Biochemist: A tryptophan sits on a target helix, beside a strand whose backbone is open to pairing. The target is a putative conserved secreted protein from Ixodes, with this sequence: MAIKKVALLCLALCSATARIRHGETDKCPPLDPNWEDKLDELFSALPADFPNAIPMGLFLDPDTDLGFMLGNTSFSGLAGLKPDRPYETFCRDSERVIQFSLRATEFLQLSIPWTMCSGLNGTIRTVAPLSRIEGQIHLNKTEGASKWVLESLEMVRLERQYITVDGMGSGAKTVIRWVDALMGGMTRVLWVNMSPIVISYALEDTARKVGISLKSTTKCLHYDS

The starting minibinder has 91 residues: MSRAAILALFAALREEQVRTARFRRANGSERALRTVYRLLEGSIDDDGRLTLVLEMDSEYLPDGSEATEADDNRDLAAFALERFQEAIRAA

This is the structural model for those sequences.
């Protein structure tokens, strides 16, 4: 009787950590027994809207003489991000890693005021109705079972995006350049580079509200030509 | 730009466009990102201000895939900045 219960407990523990390579679990901090429920609570508490997520000018280097500036971003649809279960966990280089994937069940929308040096201004609105986000939570060599570090947050699938830019002037060269920029890379910058930063802020803020210690290491990228 | 020229530009942009660029992911790996673009709507209001609506479908290609466009190794933000700077110089 006791031997069978011990074997079932061992199998359940092995199943919960099936991605952990043998021999490396000795180096990694243990997971809180209810870590999956905590992670579910975090994602379920994401707000519907996250206003003023990124300060004006965050994506403009003042030394580059950029033609436009981005204002404070607002992000909606975050309450519709749902995690895929089961979560994956493994040990790497003395760090416990939890890998998660979020699927958008509602339209994600990013709204960004912009201004140009010419004085033109308007709003970029972009919608990503069929999108997927992946990320990792790390626990390293400190007493890390209760202190989570969010890393590697990434928008990995974007389908049927829409982008609306309003407020452009009707000058031919300006119109052509806006269209070329939107089709040449700006939409990728917004969804691939900027949206993970916004979602990281939202996750940190939400974690604070539900009593989970979470710190993000997601940084703004510096761009080189 | 005359209204007729702008509308002709919008009509030309309704043709599907494909761009592929390599992108450094947050985990340090590089993947090719393929994006299909199409202009759904372009409009001009009474004050001469424009609104554009583009549809886009993006996906990462499998590891080792080659980009189908020549500009695939640029930082995406630097590329967007360059295009805006070109528009200013041309004006």
């Amino acid at each position: 009787m006791a031997i069978k219960k011990v074997a079932l407990l061992c199998l359940a523990l092995c199943s919960a950590t099936a991605r952990i390579r043998h021999g490396e679990t000795d180096k990694c901090p243990p997971l809180d027994p209810n870590w999956e429920d905590k992670l579910d609570e975090l994602f379920s508490a994401l707000p519907a809207d996250f206003p003023n997520a990124i300060p004006m000018g965050l994506f403009l280097d003042p030394d580059t003489d950029l033609g436009f500036m981005l204002g404070n971003t607002s992000f909606s649809g975050l309450a519709g991000l749902k995690p895929d279960r089961p979560y994956e966990t493994f040990c790497r280089d003395s760090e416990r890693v939890i890998q998660f994937s979020l699927r958008a069940t509602e339209f994600l929308q990013l709204s960004i005021p912009w201004t140009m040096c010419s004085g033109l201004n308007g709003t970029i609105r972009t919608v990503a109705p069929l999108s997927r986000i992946e990320g990792q939570i790390h626990l390293n060599k400190t007493e890390g079972a209760s202190k989570w570090v969010l890393e590697s947050l990434e928008m990995v699938r974007l389908e049927r995006q829409y982008i609306t830019v309003d407020g452009m002037g009707s000058g031919a060269k300006t119109v052509i350049r806006w269209v070329d920029a939107l089709m040449g890379g700006m939409t990728r910058v917004l969804w691939v580079n900027m949206s993970p930063i916004v979602i990281s802020y939202a996750l940190e803020d939400t974690a604070r509200k539900v009593g989970i210690s979470l710190k993000s290491t997601t940084k703004c990228l510096h761009y080189d030509s | 730009m005359s209204r007729a020229a702008i509308l002709a530009l919008f009509a030309a942009l309704r043709e599907e466009q494909v761009r592929t660029a390599r992108f450094r992911r947050a985990n340090g790996s590089e993947r090719a990102l393929r994006t299909v673009y199409r202009l759904l709507e372009g409009s001009i209001d009474d004050d001469g201000r424009l609104t554009l609506v583009l549809e886009m479908d993006s996906e990462y290609l499998p590891d080792g895939s080659e980009a189908t466009e020549a500009d695939d190794n640029r930082d995406l933000a630097a590329f967007a900045l360059e295009r805006f700077q070109e528009a200013i110089r041309a004006a």

Structural biologist: Every verdict on binding here, like every structure, is computed rather than measured.

Biochemist: Binder D75, in helix 2, has no lasting target contact. How does D75V compare with the start?

Structural biologist: Predicted binding is comparable. The pose shifts, but valine finds no partner either. The start remains the incumbent, our best design so far, and only improvements are carried forward.

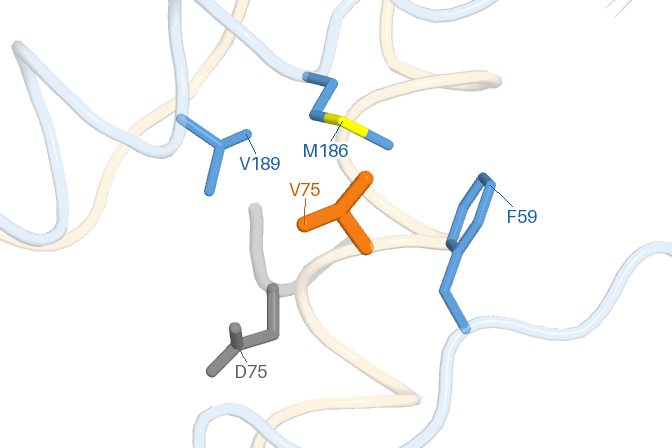
D75V near target F59, M186 and V189, with the old side chain gray, the new one orange and target residues blue. Dashes in these pictures mark polar contacts in a single prediction; the text counts only contacts that most of the models share.

Biochemist: Binder A77, on the same helix, also lacks a steady partner. Does A77V weaken binding?

Structural biologist: No, it is predicted to be equivalent. The binder shifts without the larger side chain engaging the target.

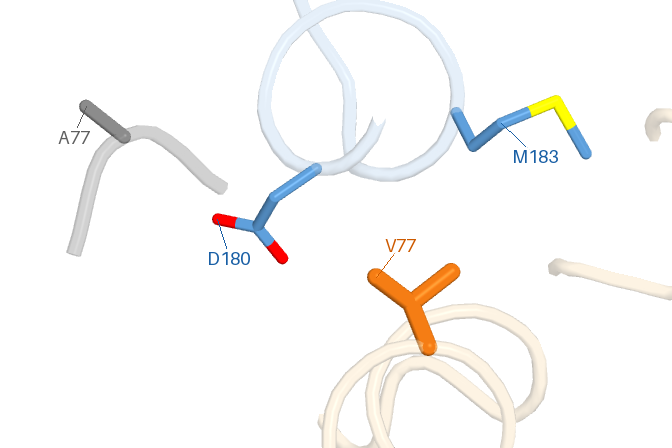
A77V with target D180 and M183.

Biochemist: Binder L50, in strand 3, pairs its backbone with target M168 and contacts M168, G169, S170 and V175. Which ranks higher, L50I or the incumbent?

Structural biologist: Neither, in the predictions. Isoleucine loses the backbone bond and loop contacts but still meets target M168 and V175, which may be enough.

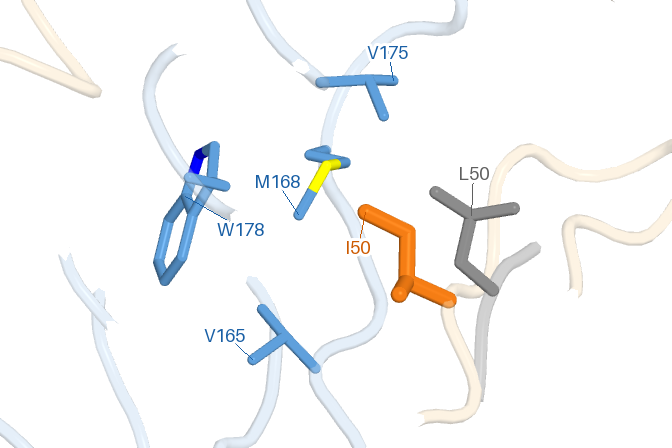
L50I with target V165, M168, V175 and W178.

Biochemist: Binder V53, also in strand 3, only grazes target I163 and T164. How does V53T compare?

Structural biologist: It is predicted to bind far better and becomes the incumbent. Threonine hydrogen-bonds to target T164, and in the shifted pose binder M56 and D57 reach target Y162 and R160. It probably helps by keeping valine's strand-friendly branching while offering a hydroxyl to a polar neighbor.

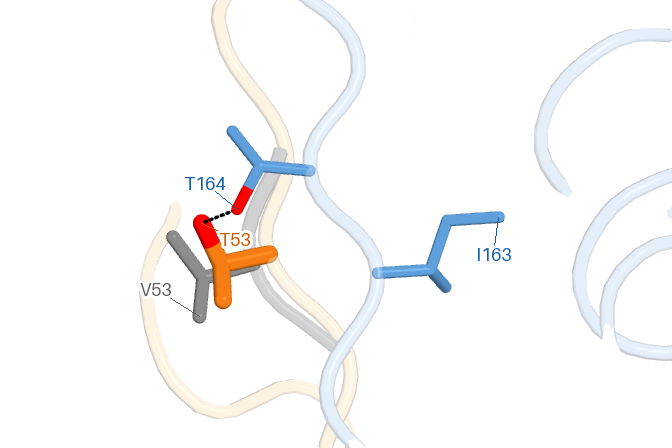
V53T with target I163 and T164.

Biochemist: Binder A87, in helix 2, rests against target W178. Is A87S a weaker binder?

Structural biologist: Stronger, in fact, by prediction, so it is kept. The pose moves and serine has no steady contact at this stage, leaving the gain unexplained.

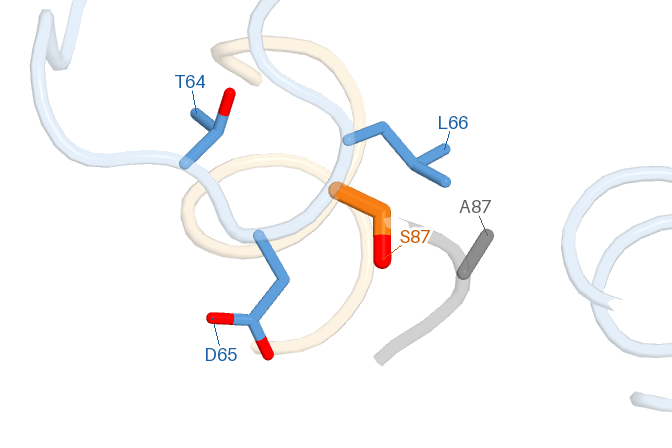
A87S with target T64, D65 and L66.

Biochemist: Binder L61 lies in a loop, clear of the target. How does L61Y rank against the incumbent?

Structural biologist: The incumbent is predicted to bind more strongly. Tyrosine makes no contact either, so the cost seems indirect: as the pose shifts, binder L33 loses target R188, and binder M56 loses target R160 and Y162.

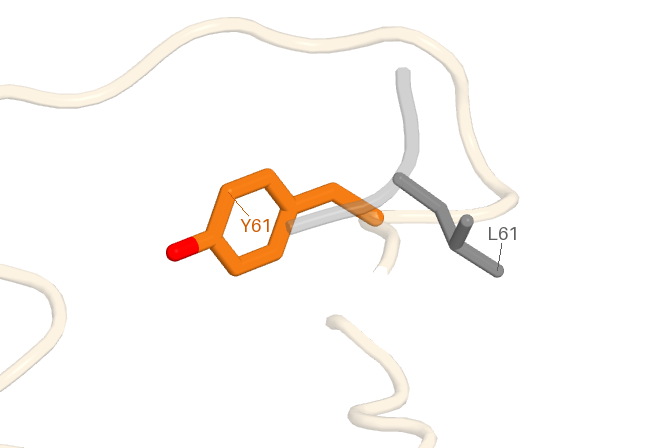
L61Y, with no target residue close enough to draw.

Biochemist: Binder L52, in strand 3, pairs with the backbone of target V165 and touches M168. How does L52M fare?

Structural biologist: Modelled binding improves, and the substitution stays. Methionine keeps both interactions and adds target V179, while binder L76 gains target V189. Bridging from the target's strand to its hydrophobic helix may be the benefit.

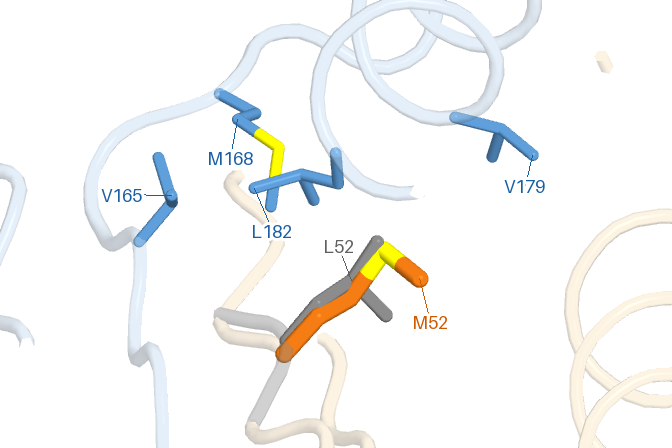
L52M with target V165, M168, V179 and L182.

Biochemist: Binder Q85, in helix 2, has no regular partner. Does Q85R cost any affinity?

Structural biologist: Predicted affinity is about the same. The pose changes, but the new charge finds nothing on the target to pair with.

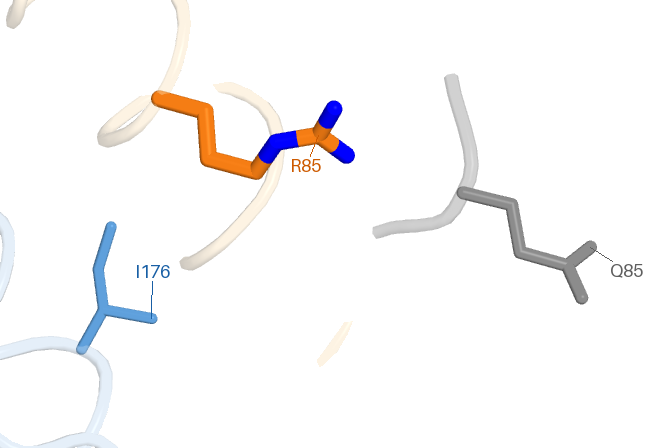
Q85R with target I176.

Biochemist: Binder A77 now brushes target N193. Which binds more strongly, A77F or the incumbent?

Structural biologist: They look equivalent in the model. The binder repositions and the ring makes no consistent contact. As with valine, extra bulk here seems to add nothing.

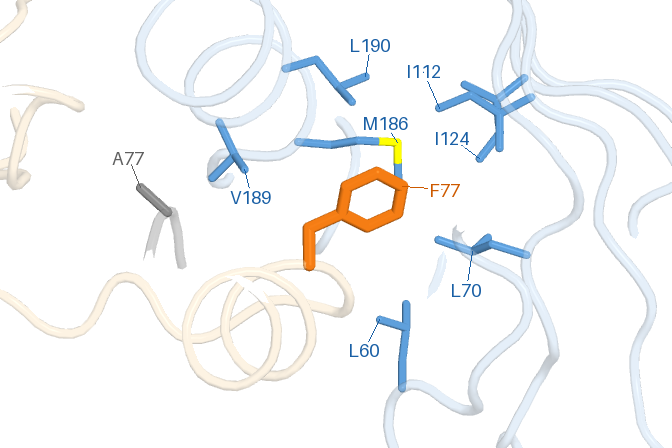
A77F with target residues including L60, M186 and V189.

Biochemist: Binder A21, in strand 1, makes no stable target contact. How does A21V compare?

Structural biologist: Computed binding is similar. Valine reaches target R188, but binder L33 lets go of it, so gains and losses may cancel.

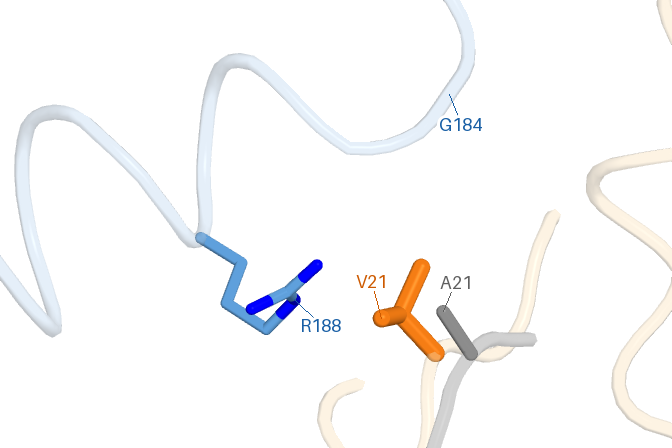
A21V with target G184 and R188.

Biochemist: Binder R19, in strand 1, forms a salt bridge with target D180, bonds to the D180 and M183 backbones, and leans on M183. Does R19Q weaken binding?

Structural biologist: No, predicted binding strengthens, giving a new incumbent. Glutamine keeps against target M183 and bonds to the G184 backbone. Binder M52, N73 and L81 gain contacts with target W178, N193 and F59, respectively. Perhaps the shorter, neutral side chain lets the surfaces settle together, outweighing the lost salt bridge.

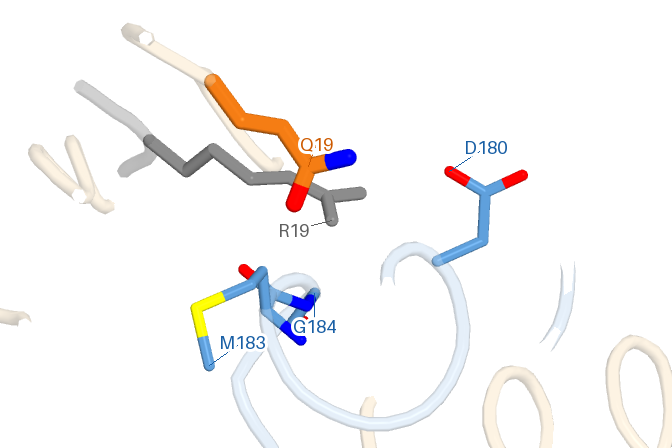
R19Q with target D180, M183 and G184.

Biochemist: In this round, binder A21 starts just within reach of target G184. Where does A21L rank?

Structural biologist: Level with the incumbent in predicted binding. Leucine lies against target G184, but binder Q19 loses its hold on target M183 and G184, apparently another even trade.

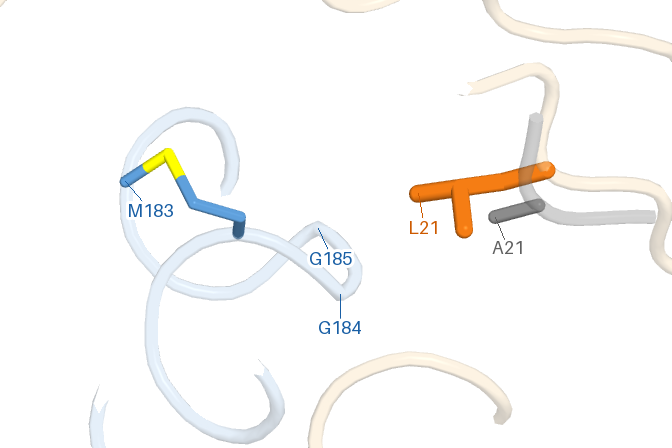
A21L with target M183, G184 and G185.

Biochemist: Binder F84, in helix 2, nestles among target L60, F68, W178, A181, L182 and M186. How does F84M compare?

Structural biologist: It is predicted to bind worse. Methionine retains target F68, A181 and M186 but loses the others. This hydrophobic pocket probably suits a broad aromatic ring better than a thin, flexible chain.

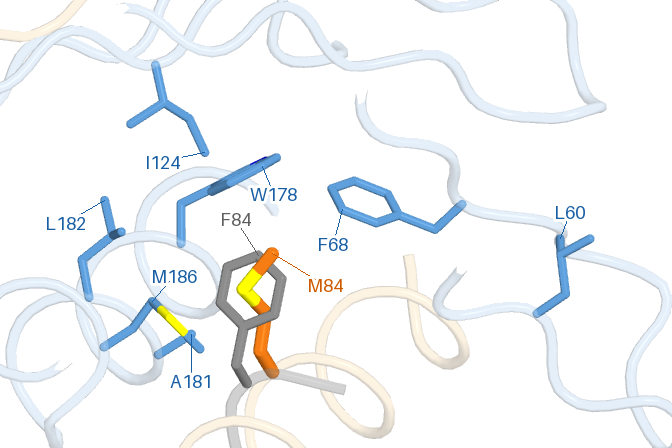
F84M with target residues including L60, F68, W178 and M186.

Biochemist: Binder L33, in strand 2, lies against target R188. Is L33Q weaker?

Structural biologist: Yes, far weaker by prediction. Glutamine only skims target R188 and V192, and the pose shifts, pulling binder L9 off target A172 and V175. Leucine likely supplies nonpolar support for the arginine's hydrocarbon stem that an amide cannot.

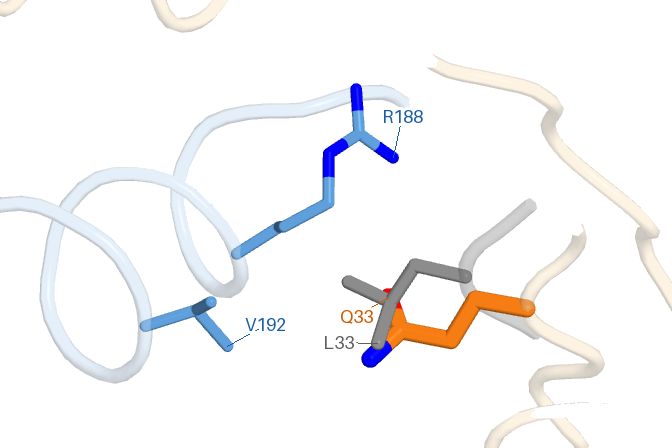
L33Q with target R188 and V192.

Biochemist: Binder F79, in helix 2, has only glancing contact with target G184. Which ranks higher, F79L or the incumbent?

Structural biologist: The incumbent, by a large predicted margin. Leucine touches target D61 in a shifted pose, and binder L9 again loses target A172 and V175. The ring may brace the binder's own fold, though its target contacts don't explain the drop.

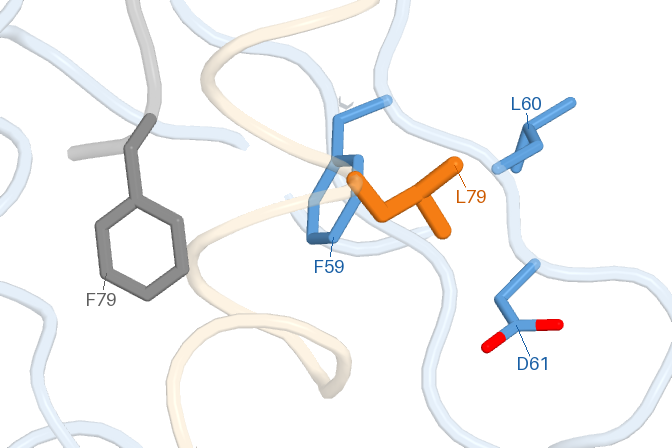
F79L with target F59, L60 and D61.

Biochemist: Binder A90, near the end of helix 2, scarcely reaches target R177. How does A90Q fare?

Structural biologist: Expected binding is comparable. A hydrogen bond to target R177 appears, but it uses the binder's backbone, so the longer side chain probably contributes little.

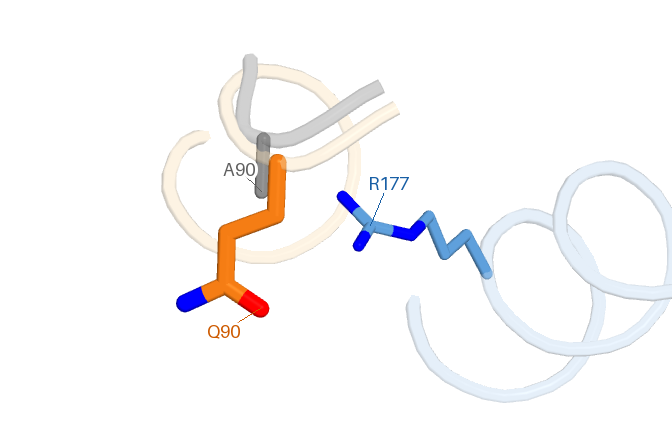
A90Q with target R177.

Biochemist: Binder N73, in helix 2, hydrogen-bonds to target R188, touches V192 and bonds through its backbone to N193. Does N73D weaken binding?

Structural biologist: Not weaker, just equivalent in the prediction. Aspartate forms a salt bridge with target R188 and keeps the other contacts. Binder S58 and Y60 lose that arginine, possibly offsetting the charge pair.

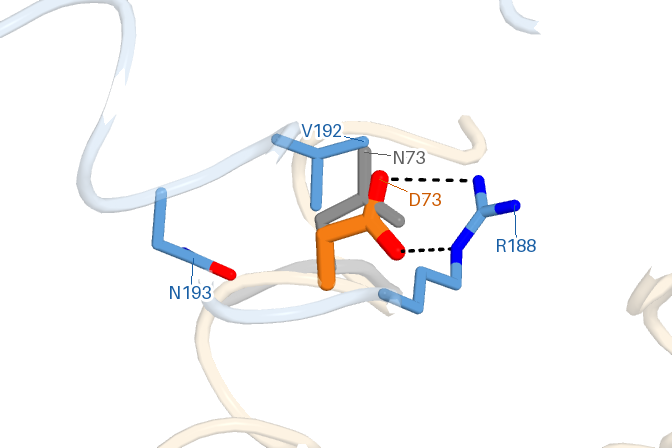
N73D with target R188, V192 and N193.

Biochemist: Binder M52 pairs with target V165 and contacts M168, W178 and V179. Which binds more strongly, M52I or the incumbent?

Structural biologist: Neither, as modelled, so methionine stays. Isoleucine keeps the pairing and target M168, exchanging W178 and V179 for V175. Both side chains reach the target helix, which may explain the tie.

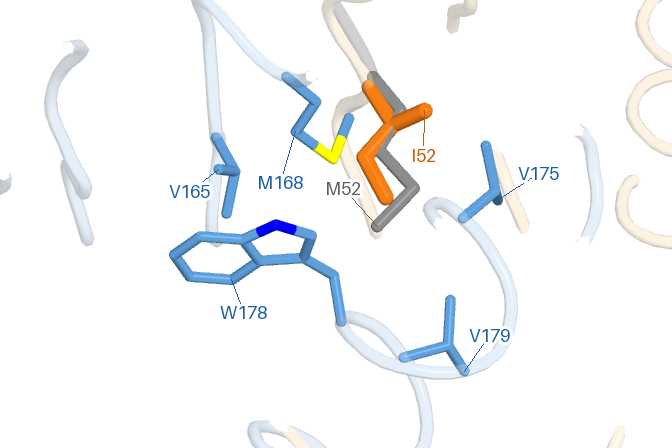
M52I with target V165, M168, V175, W178 and V179.

Biochemist: Which design is best overall?

Structural biologist: R19Q/L52M/V53T/A87S, which has a confidently modelled interface and is predicted to bind far better than the start: MSRAAILALFAALREEQVQTARFRRANGSERALRTVYRLLEGSIDDDGRLTMTLEMDSEYLPDGSEATEADDNRDLAAFALERFQESIRAA

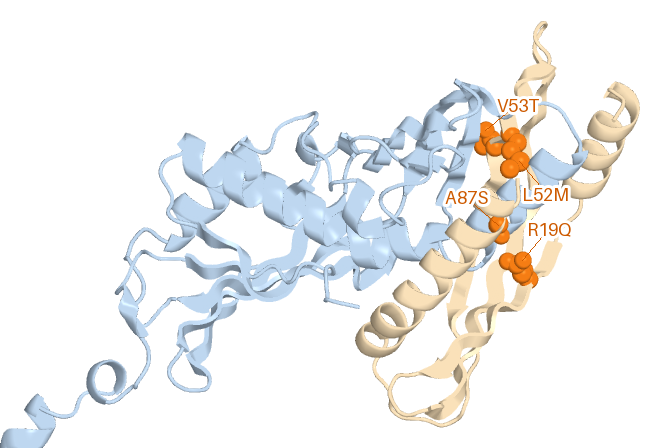
The final complex, target pale blue and binder pale orange, with the R19Q/L52M/V53T/A87S side chains as orange spheres.

Biochemist: What does this target want from a binder?

Structural biologist: The predictions favor a strand that pairs its backbone along target Q161 to M168, through binder positions 50, 52, 54 and 56. Those side chains are hydrophobic, with methionine or isoleucine at 52 reaching the target helix. On the strand's other face, threonine at 53 answers target T164.

They also favor an aromatic binder F84 in the pocket beside target W178, glutamine over arginine at binder 19, and serine at 87, which ends up against target D180 and A181. Target R188 is met by nonpolar binder L33 and by polar partners such as binder E69 and N73.

They argue against making binder L33 polar, replacing the rings of F79 or F84 with leaner side chains, or putting tyrosine at loop position 61. Extra bulk at binder 21, 77 or 90 brings no predicted gain.